Mutations in a minibinder against a glutaredoxin domain-containing protein

The starting design is a helical minibinder of 92 residues that lays its first helix across its target, a glutaredoxin domain-containing protein. Structures and binding effects alike are predictions from modelled interfaces, not measurements.

Target sequence: MNIDLQGNVLIRHQSIPDCQKCEESKKILDQNKIKYTIINADKKFFGSLMKITKSTQVPQIIINGEFIGDYDQLVKYFNKENDENS

Starting design: DGEEEEEDERQLLIIVLLLLRGRARRRGNPRFERFADIVIREIADGTPSAERIAAGLRRLLVLAEKNEAAREFLRQDRDLAEFIISFIRRYQ

Predicted complex (target, then binder):
């Protein structure tokens, strides 16, 4: 799978196949017309990712190469971005 | 399961490159951002191997050693710097 080189990535965990926050995060990204890649990480990949992002949350979301955080941070990100760009 | 693990490592290294470019953008380091973008675009021309991505990371680290803003960029996250160095050593 080719990762989006604009730097939009949603990382989820294989051990959580029914991830409601993952689905809600996808809806937000789709609503904002963001082209992104989904990575369904295994335990080893997610462990390495946590060392890089300093987060244990699922999903982990990157937009334009910036680590945003999980669903809650994604909501705040787009509320904040809309205010600043208005 | 070596092929799947190699694919995972390639994806992790790409994520690292994307995070480096994004951080340079946030810190207002246009030279480092442009160089990172060039490296990322070079790997977009095909199916990059982990070795090719590691070579790109090596070039970014060389730039960081020669540039005060880039050195400060890496000092801000020791774990990220150590992660990059360990991958580079693996694919020298």
């Amino acid at each position: 799978m080719n990762i989006d080189l604009q730097g939009n990535v949603l990382i989820r965990h294989q051990s959580i196949p029914d991830c409601q926050k993952c689905e809600e995060s996808k809806k937000i990204l789709d609503q904002n017309k963001i082209k992104y890649t989904i990575i369904n990480a295994d335990k080893k990949f997610f462990g390495s990712l946590m060392k890089i992002t300093k987060s244990t949350q699922v999903p982990q979301i990157i937009i334009n190469g910036e680590f945003i955080g999980d669903y809650d941070q994604l909501v705040k990100y787009f509320n904040k971005e809309n205010d600043e760009n208005s | 399961d070596g092929e799947e693990e190699e694919e995972d490592e390639r994806q992790l290294l790409i994520i690292v490159l994307l995070l480096l470019r994004g951080r340079a953008r946030r810190r207002g380091n246009p030279r480092f951002e442009r160089f990172a973008d060039i490296v990322i675009r070079e790997i977009a021309d095909g199916t990059p191997s982990a070795e090719r991505i590691a070579a790109g990371l090596r070039r970014l680290l060389v730039l960081a050693e020669k540039n005060e803003a880039a050195r400060e960029f890496l000092r801000q996250d020791r774990d990220l710097a150590e992660f990059i160095i360990s991958f580079i050593r693996r694919y020298q």

The binder's first helix covers a largely hydrophobic surface that includes target I3, L5, F45, I52 and I62, while binder R21 and R25 hydrogen bond to the backbone of target loops. The fifth helix adds L80 and F83 against target I52. Each design is compared with the baseline, the best design up to that point, and all mutations are in the binder.

The first design changes I to V at position 15, L to V at 19 and F to N at 83. As a result, predicted affinity decreases. V15 only grazes target F45, which I15 rested against, V19 shifts from target I62 to I52, and N83 lets go of I52. The smaller side chains probably fill the hydrophobic surface less well.

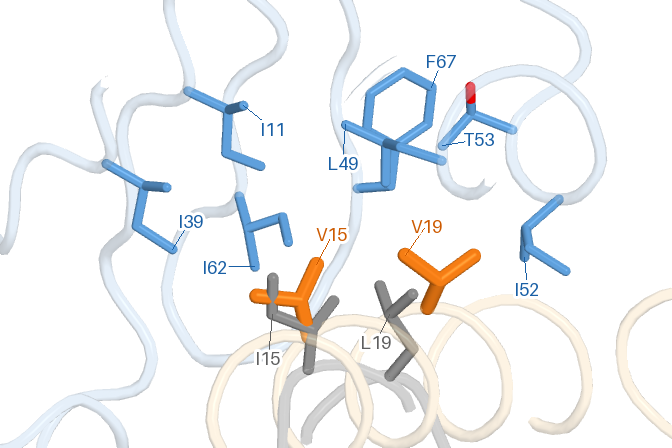
I to V at position 15 and L to V at 19 near target I39, I52 and I62, with old side chains gray, new ones orange and target residues blue. These views use one predicted model apiece and draw its polar contacts as dashes; the text follows the consensus of the predictions, so the two can differ.

A variant with D to I at position 8 and L to Y at 19 is predicted to be a weaker binder than the baseline. I8 stays on target F45 and removes an acid from beside target D42, while Y19 trades target I62 for F67. Losing the aliphatic contact with I62 may outweigh any relief of charge repulsion.

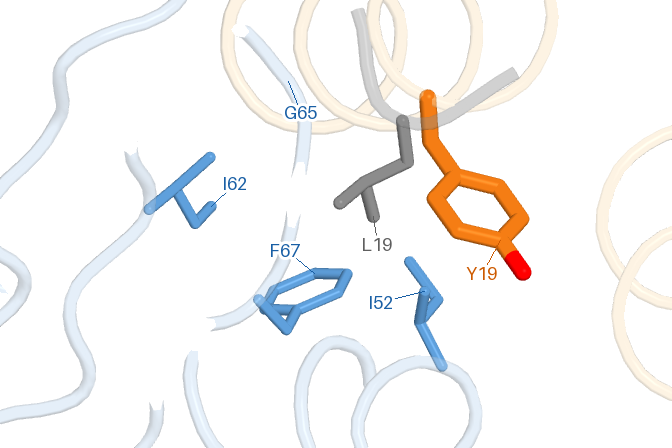
L to Y at position 19, with target I52, I62 and F67.

For this binder, D to E at position 8 with Q to E at 11 is binding-neutral in the model, and the baseline stands. E8 remains an acid near target D42, and E11, similar in shape to glutamine, still lies against target I3 and F45.

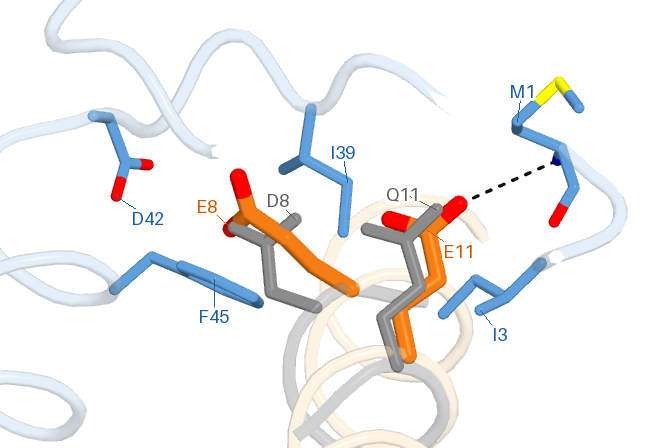
D to E at position 8 and Q to E at 11, with target I3, D42 and F45.

Changing L to R at position 19 and R to P at 26 may render the binder less potent than the baseline, according to the prediction. R19 leaves target I62 for a hydrogen bond to the backbone of I52, and P26 loses target E66. Proline also tends to disrupt helices, so either mutation could be responsible.

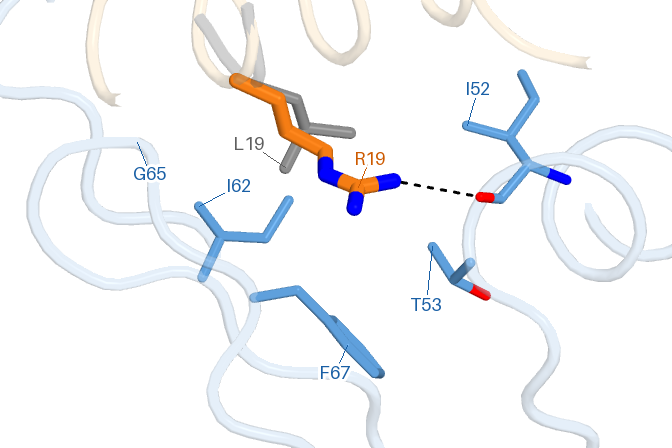
L to R at position 19, with target I52, I62 and F67.

With L to K at position 18 and F to M at 83, we would expect weaker binding than the baseline's. M83 keeps target I52 and adds S48. K18 keeps target G7 but loses L5, and its charge may suit this nonpolar loop surface poorly. Binder Q11 also separates from target I3 and F45.

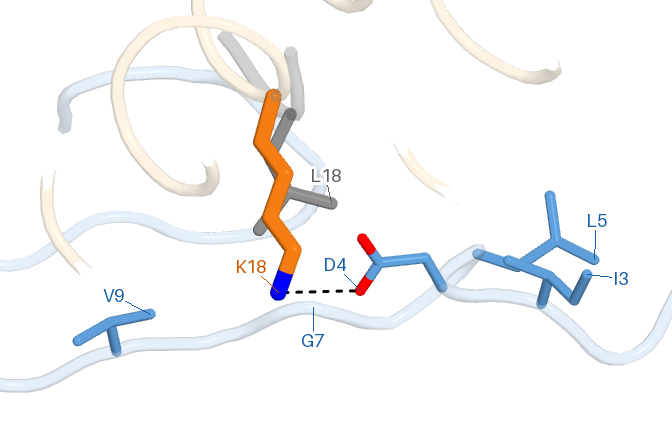
L to K at position 18, with target L5, G7 and V9.

Changing D to A at position 8, Q to L at 11 and L to Q at 12 lowers predicted affinity. A8 scarcely reaches target F45, and L11 leaves it for M1 and I39 while keeping I3. Q12 gives up target I52 and hydrogen bonds to S48, possibly a poor exchange on so hydrophobic a helix face.

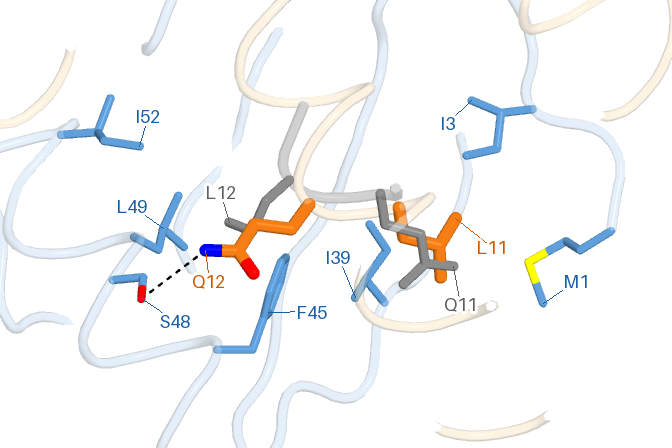
Q to L at position 11 and L to Q at 12, with target I3, F45, S48 and I52.

A variant with D to Q at position 8, L to F at 12 and L to I at 18 is predicted to be a stronger binder, and becomes the baseline. Q8 replaces the acid beside target D42 with an amide that hydrogen bonds to the backbone of N40 and D42. F12 retains target F45 and I52 and extends over S48 and L49. I18 keeps G7 but not L5, and binder I15 moves from F45 toward V9, I11 and I39. The new hydrogen bonds and broader aromatic coverage are both plausible contributors.

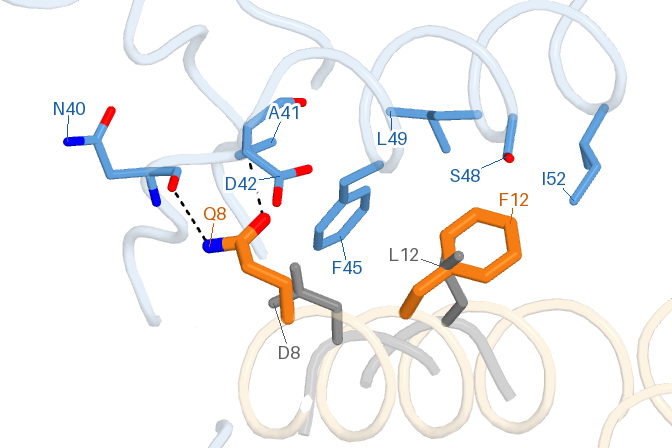
D to Q at position 8 and L to F at 12, with target N40, D42, F45, L49 and I52.

For this binder, V to L at position 16, R to E at 41, N to S at 67 and S to D at 86 together help predicted binding, and all are carried forward. Their own contacts do not explain the gain: position 16 only skims target I52 before and after, E41 loses target L5, and positions 67 and 86 make no lasting contact. The effect may be indirect, since binder I40 returns to L5 and F83 settles against target K51 and I52.

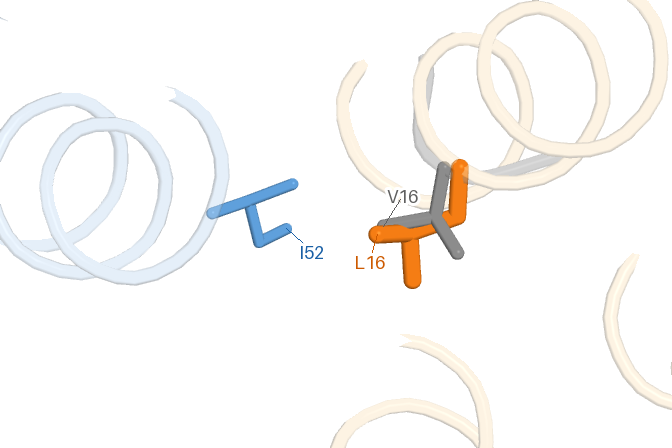
V to L at position 16, with target I52.

Changing Q to I at position 8, I to S at 18 and A to N at 44 may render the binder far less potent in the model. I8 cannot reproduce the glutamine's hydrogen bonds and loses steady contact, while S18 gives up target G7. N44 gains a hydrogen bond to the backbone of target I3, but binder I15 leaves I62, suggesting a wider shift in how the helix sits.

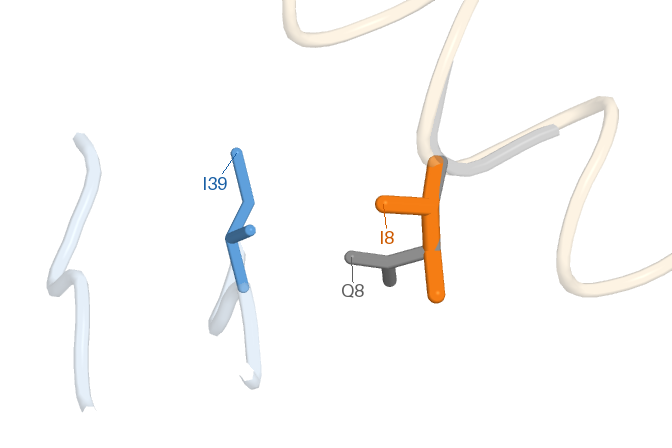
Q to I at position 8, with target I39 and the old binder laid onto the new pose.

With Q to V at position 8 and R to L at 21, we would expect much weaker binding than the baseline's. V8 still touches target D42 and F45 but forms no hydrogen bonds, and L21 loses the arginine's bond to the backbone of target L5. The helix thus appears to lose polar anchors toward both ends.

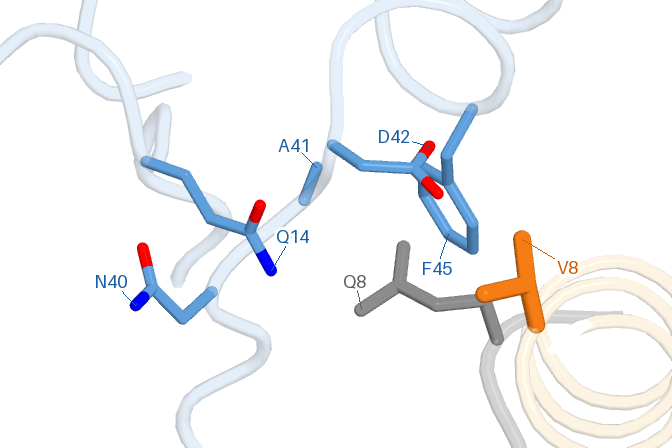
Q to V at position 8, with target N40, A41, D42 and F45.

As a result of E to K at position 4 and F to L at 12, predicted affinity falls sharply. Position 4 goes from brushing target Q14 to no stable contact. L12 reaches only target F45, uncovering S48, L49 and I52. The missing ring is the likelier cause, although the charge reversal may contribute, and the salt bridge from binder E9 to target K44 also disappears.

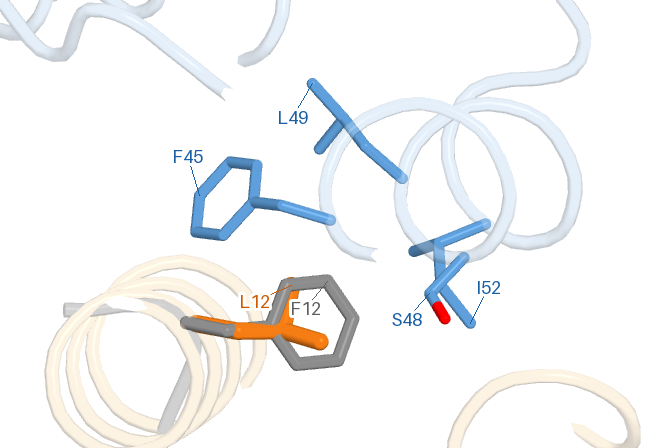
F to L at position 12, with target F45, S48, L49 and I52.

A variant with Q to N at position 8, I to V at 15 and T to R at 47 is predicted to bind more weakly than the baseline. The shorter N8 bonds to the backbone of target D42 but misses N40. V15 loses the isoleucine's close fit against target V9, I39 and I62, and position 47, formerly just within reach of target N2, contacts nothing consistently. Side-chain length seems to matter at 8, 15 or both.

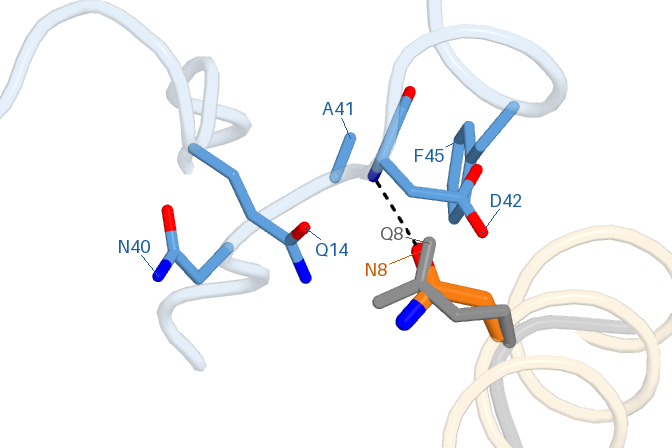
Q to N at position 8, with target N40, A41, D42 and F45.

For this binder, D to S at position 45 with A to V at 81 helps predicted binding, and the pair enters the baseline. Neither position holds the target before or after. Binder R26 gains a salt bridge to target E66, but the contacts do not show how the mutations bring this about.

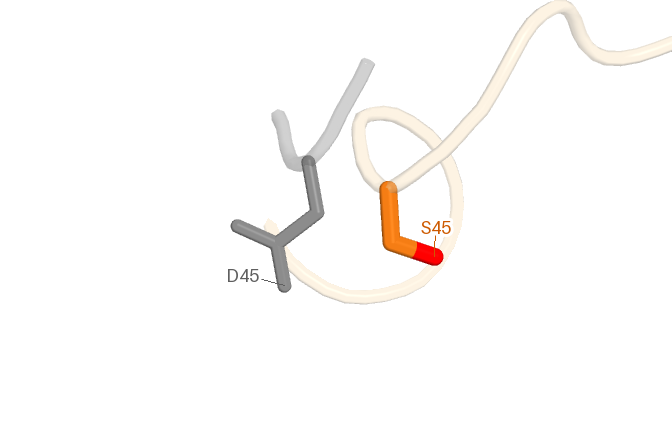
D to S at position 45, with no target residue close enough to draw.

Changing I to M at position 18, P to A at 48, L to I at 80 and F to E at 83 may leave the binder less potent, by prediction. M18 adds target L5 to G7, A48 loses a marginal contact with M1, and I80 stays on I52. E83 forms a salt bridge with target K51 but abandons I52. An exposed ion pair may not repay the lost aromatic contact, though no single cause is isolated.

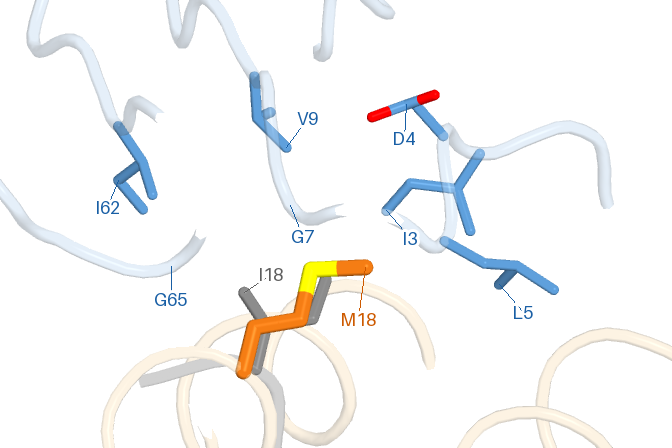
I to M at position 18, with target L5, G7 and V9.

With R to M at position 21 and P to L at 48, we would expect binding to be weaker than the baseline's. L48 loses the proline's faint contact with target M1. M21, like the earlier leucine, cannot hydrogen bond to the backbone of target L5, which suggests that this site needs a donor.

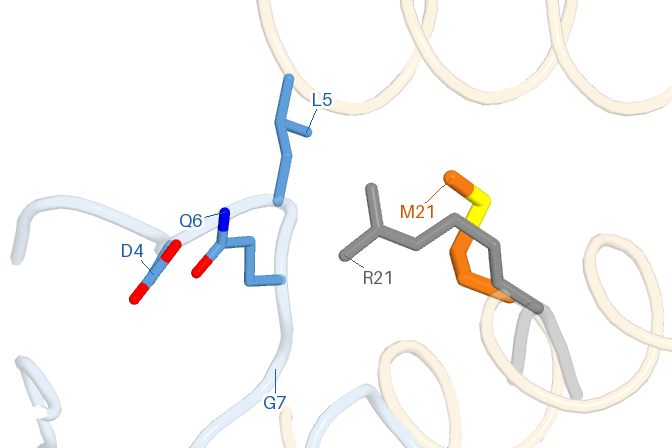
R to M at position 21, with target L5, Q6 and G7.

As a result of Q to L at position 11 and Q to E at 76, predicted affinity drops steeply. L11 keeps target I39 and adds M1, while position 76 stays off the interface. These contacts do not account for the loss.

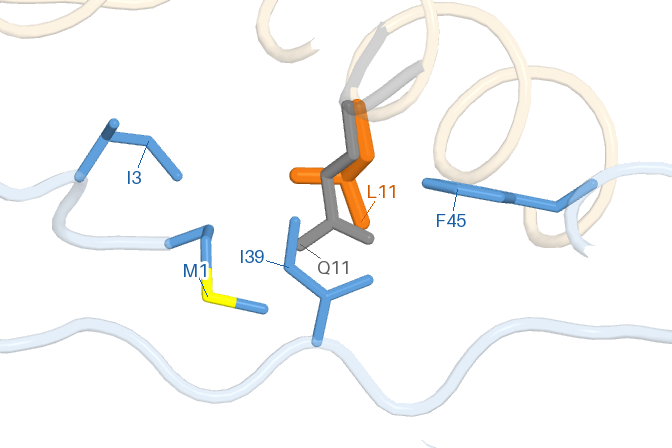
Q to L at position 11, with target M1, I3 and I39.

The best design overall is the baseline formed by adding S45 and V81. It also carries Q8, F12, L16, I18, E41, S67 and D86. Its interface is modelled with confidence, and it is predicted to bind far better than the start.

Final design: DGEEEEEQERQFLIILLILLRGRARRRGNPRFERFADIVIEEIASGTPSAERIAAGLRRLLVLAEKSEAAREFLRQDRDLVEFIIDFIRRYQ

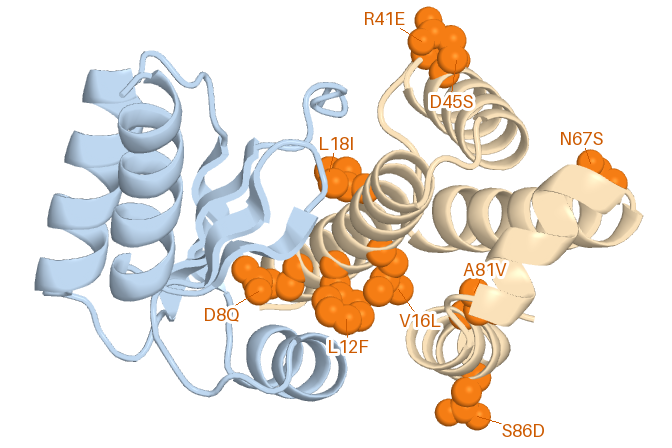
The whole final complex, with the target pale blue, the binder pale orange and side chains that differ from the start as orange spheres.

The predictions favor a helix with a hydrophobic center and polar anchors on either side, though the roles of single residues are inferred from combined mutations. At the center, they favor an aromatic F12 across target F45, S48, L49 and I52, a full-length aliphatic I15 on V9, I39 and I62, I18 over G7, and L19 on I62. Binder L80 and F83 cover target I52 from the fifth helix. The favored anchors are Q8, long enough to bond to the backbone of target N40 and D42, and R21, a donor to the backbone of L5. Binder R25 and R26 add polar links to target N64 and E66.

The predictions disfavor shorter or nonpolar replacements for Q8, nonpolar residues at 21, smaller residues at 12 or 15, and substitutions that take position 19 off target I62 or position 83 off I52. Position 11 appears to tolerate glutamine or glutamate, whereas both designs with leucine there are predicted to bind more weakly.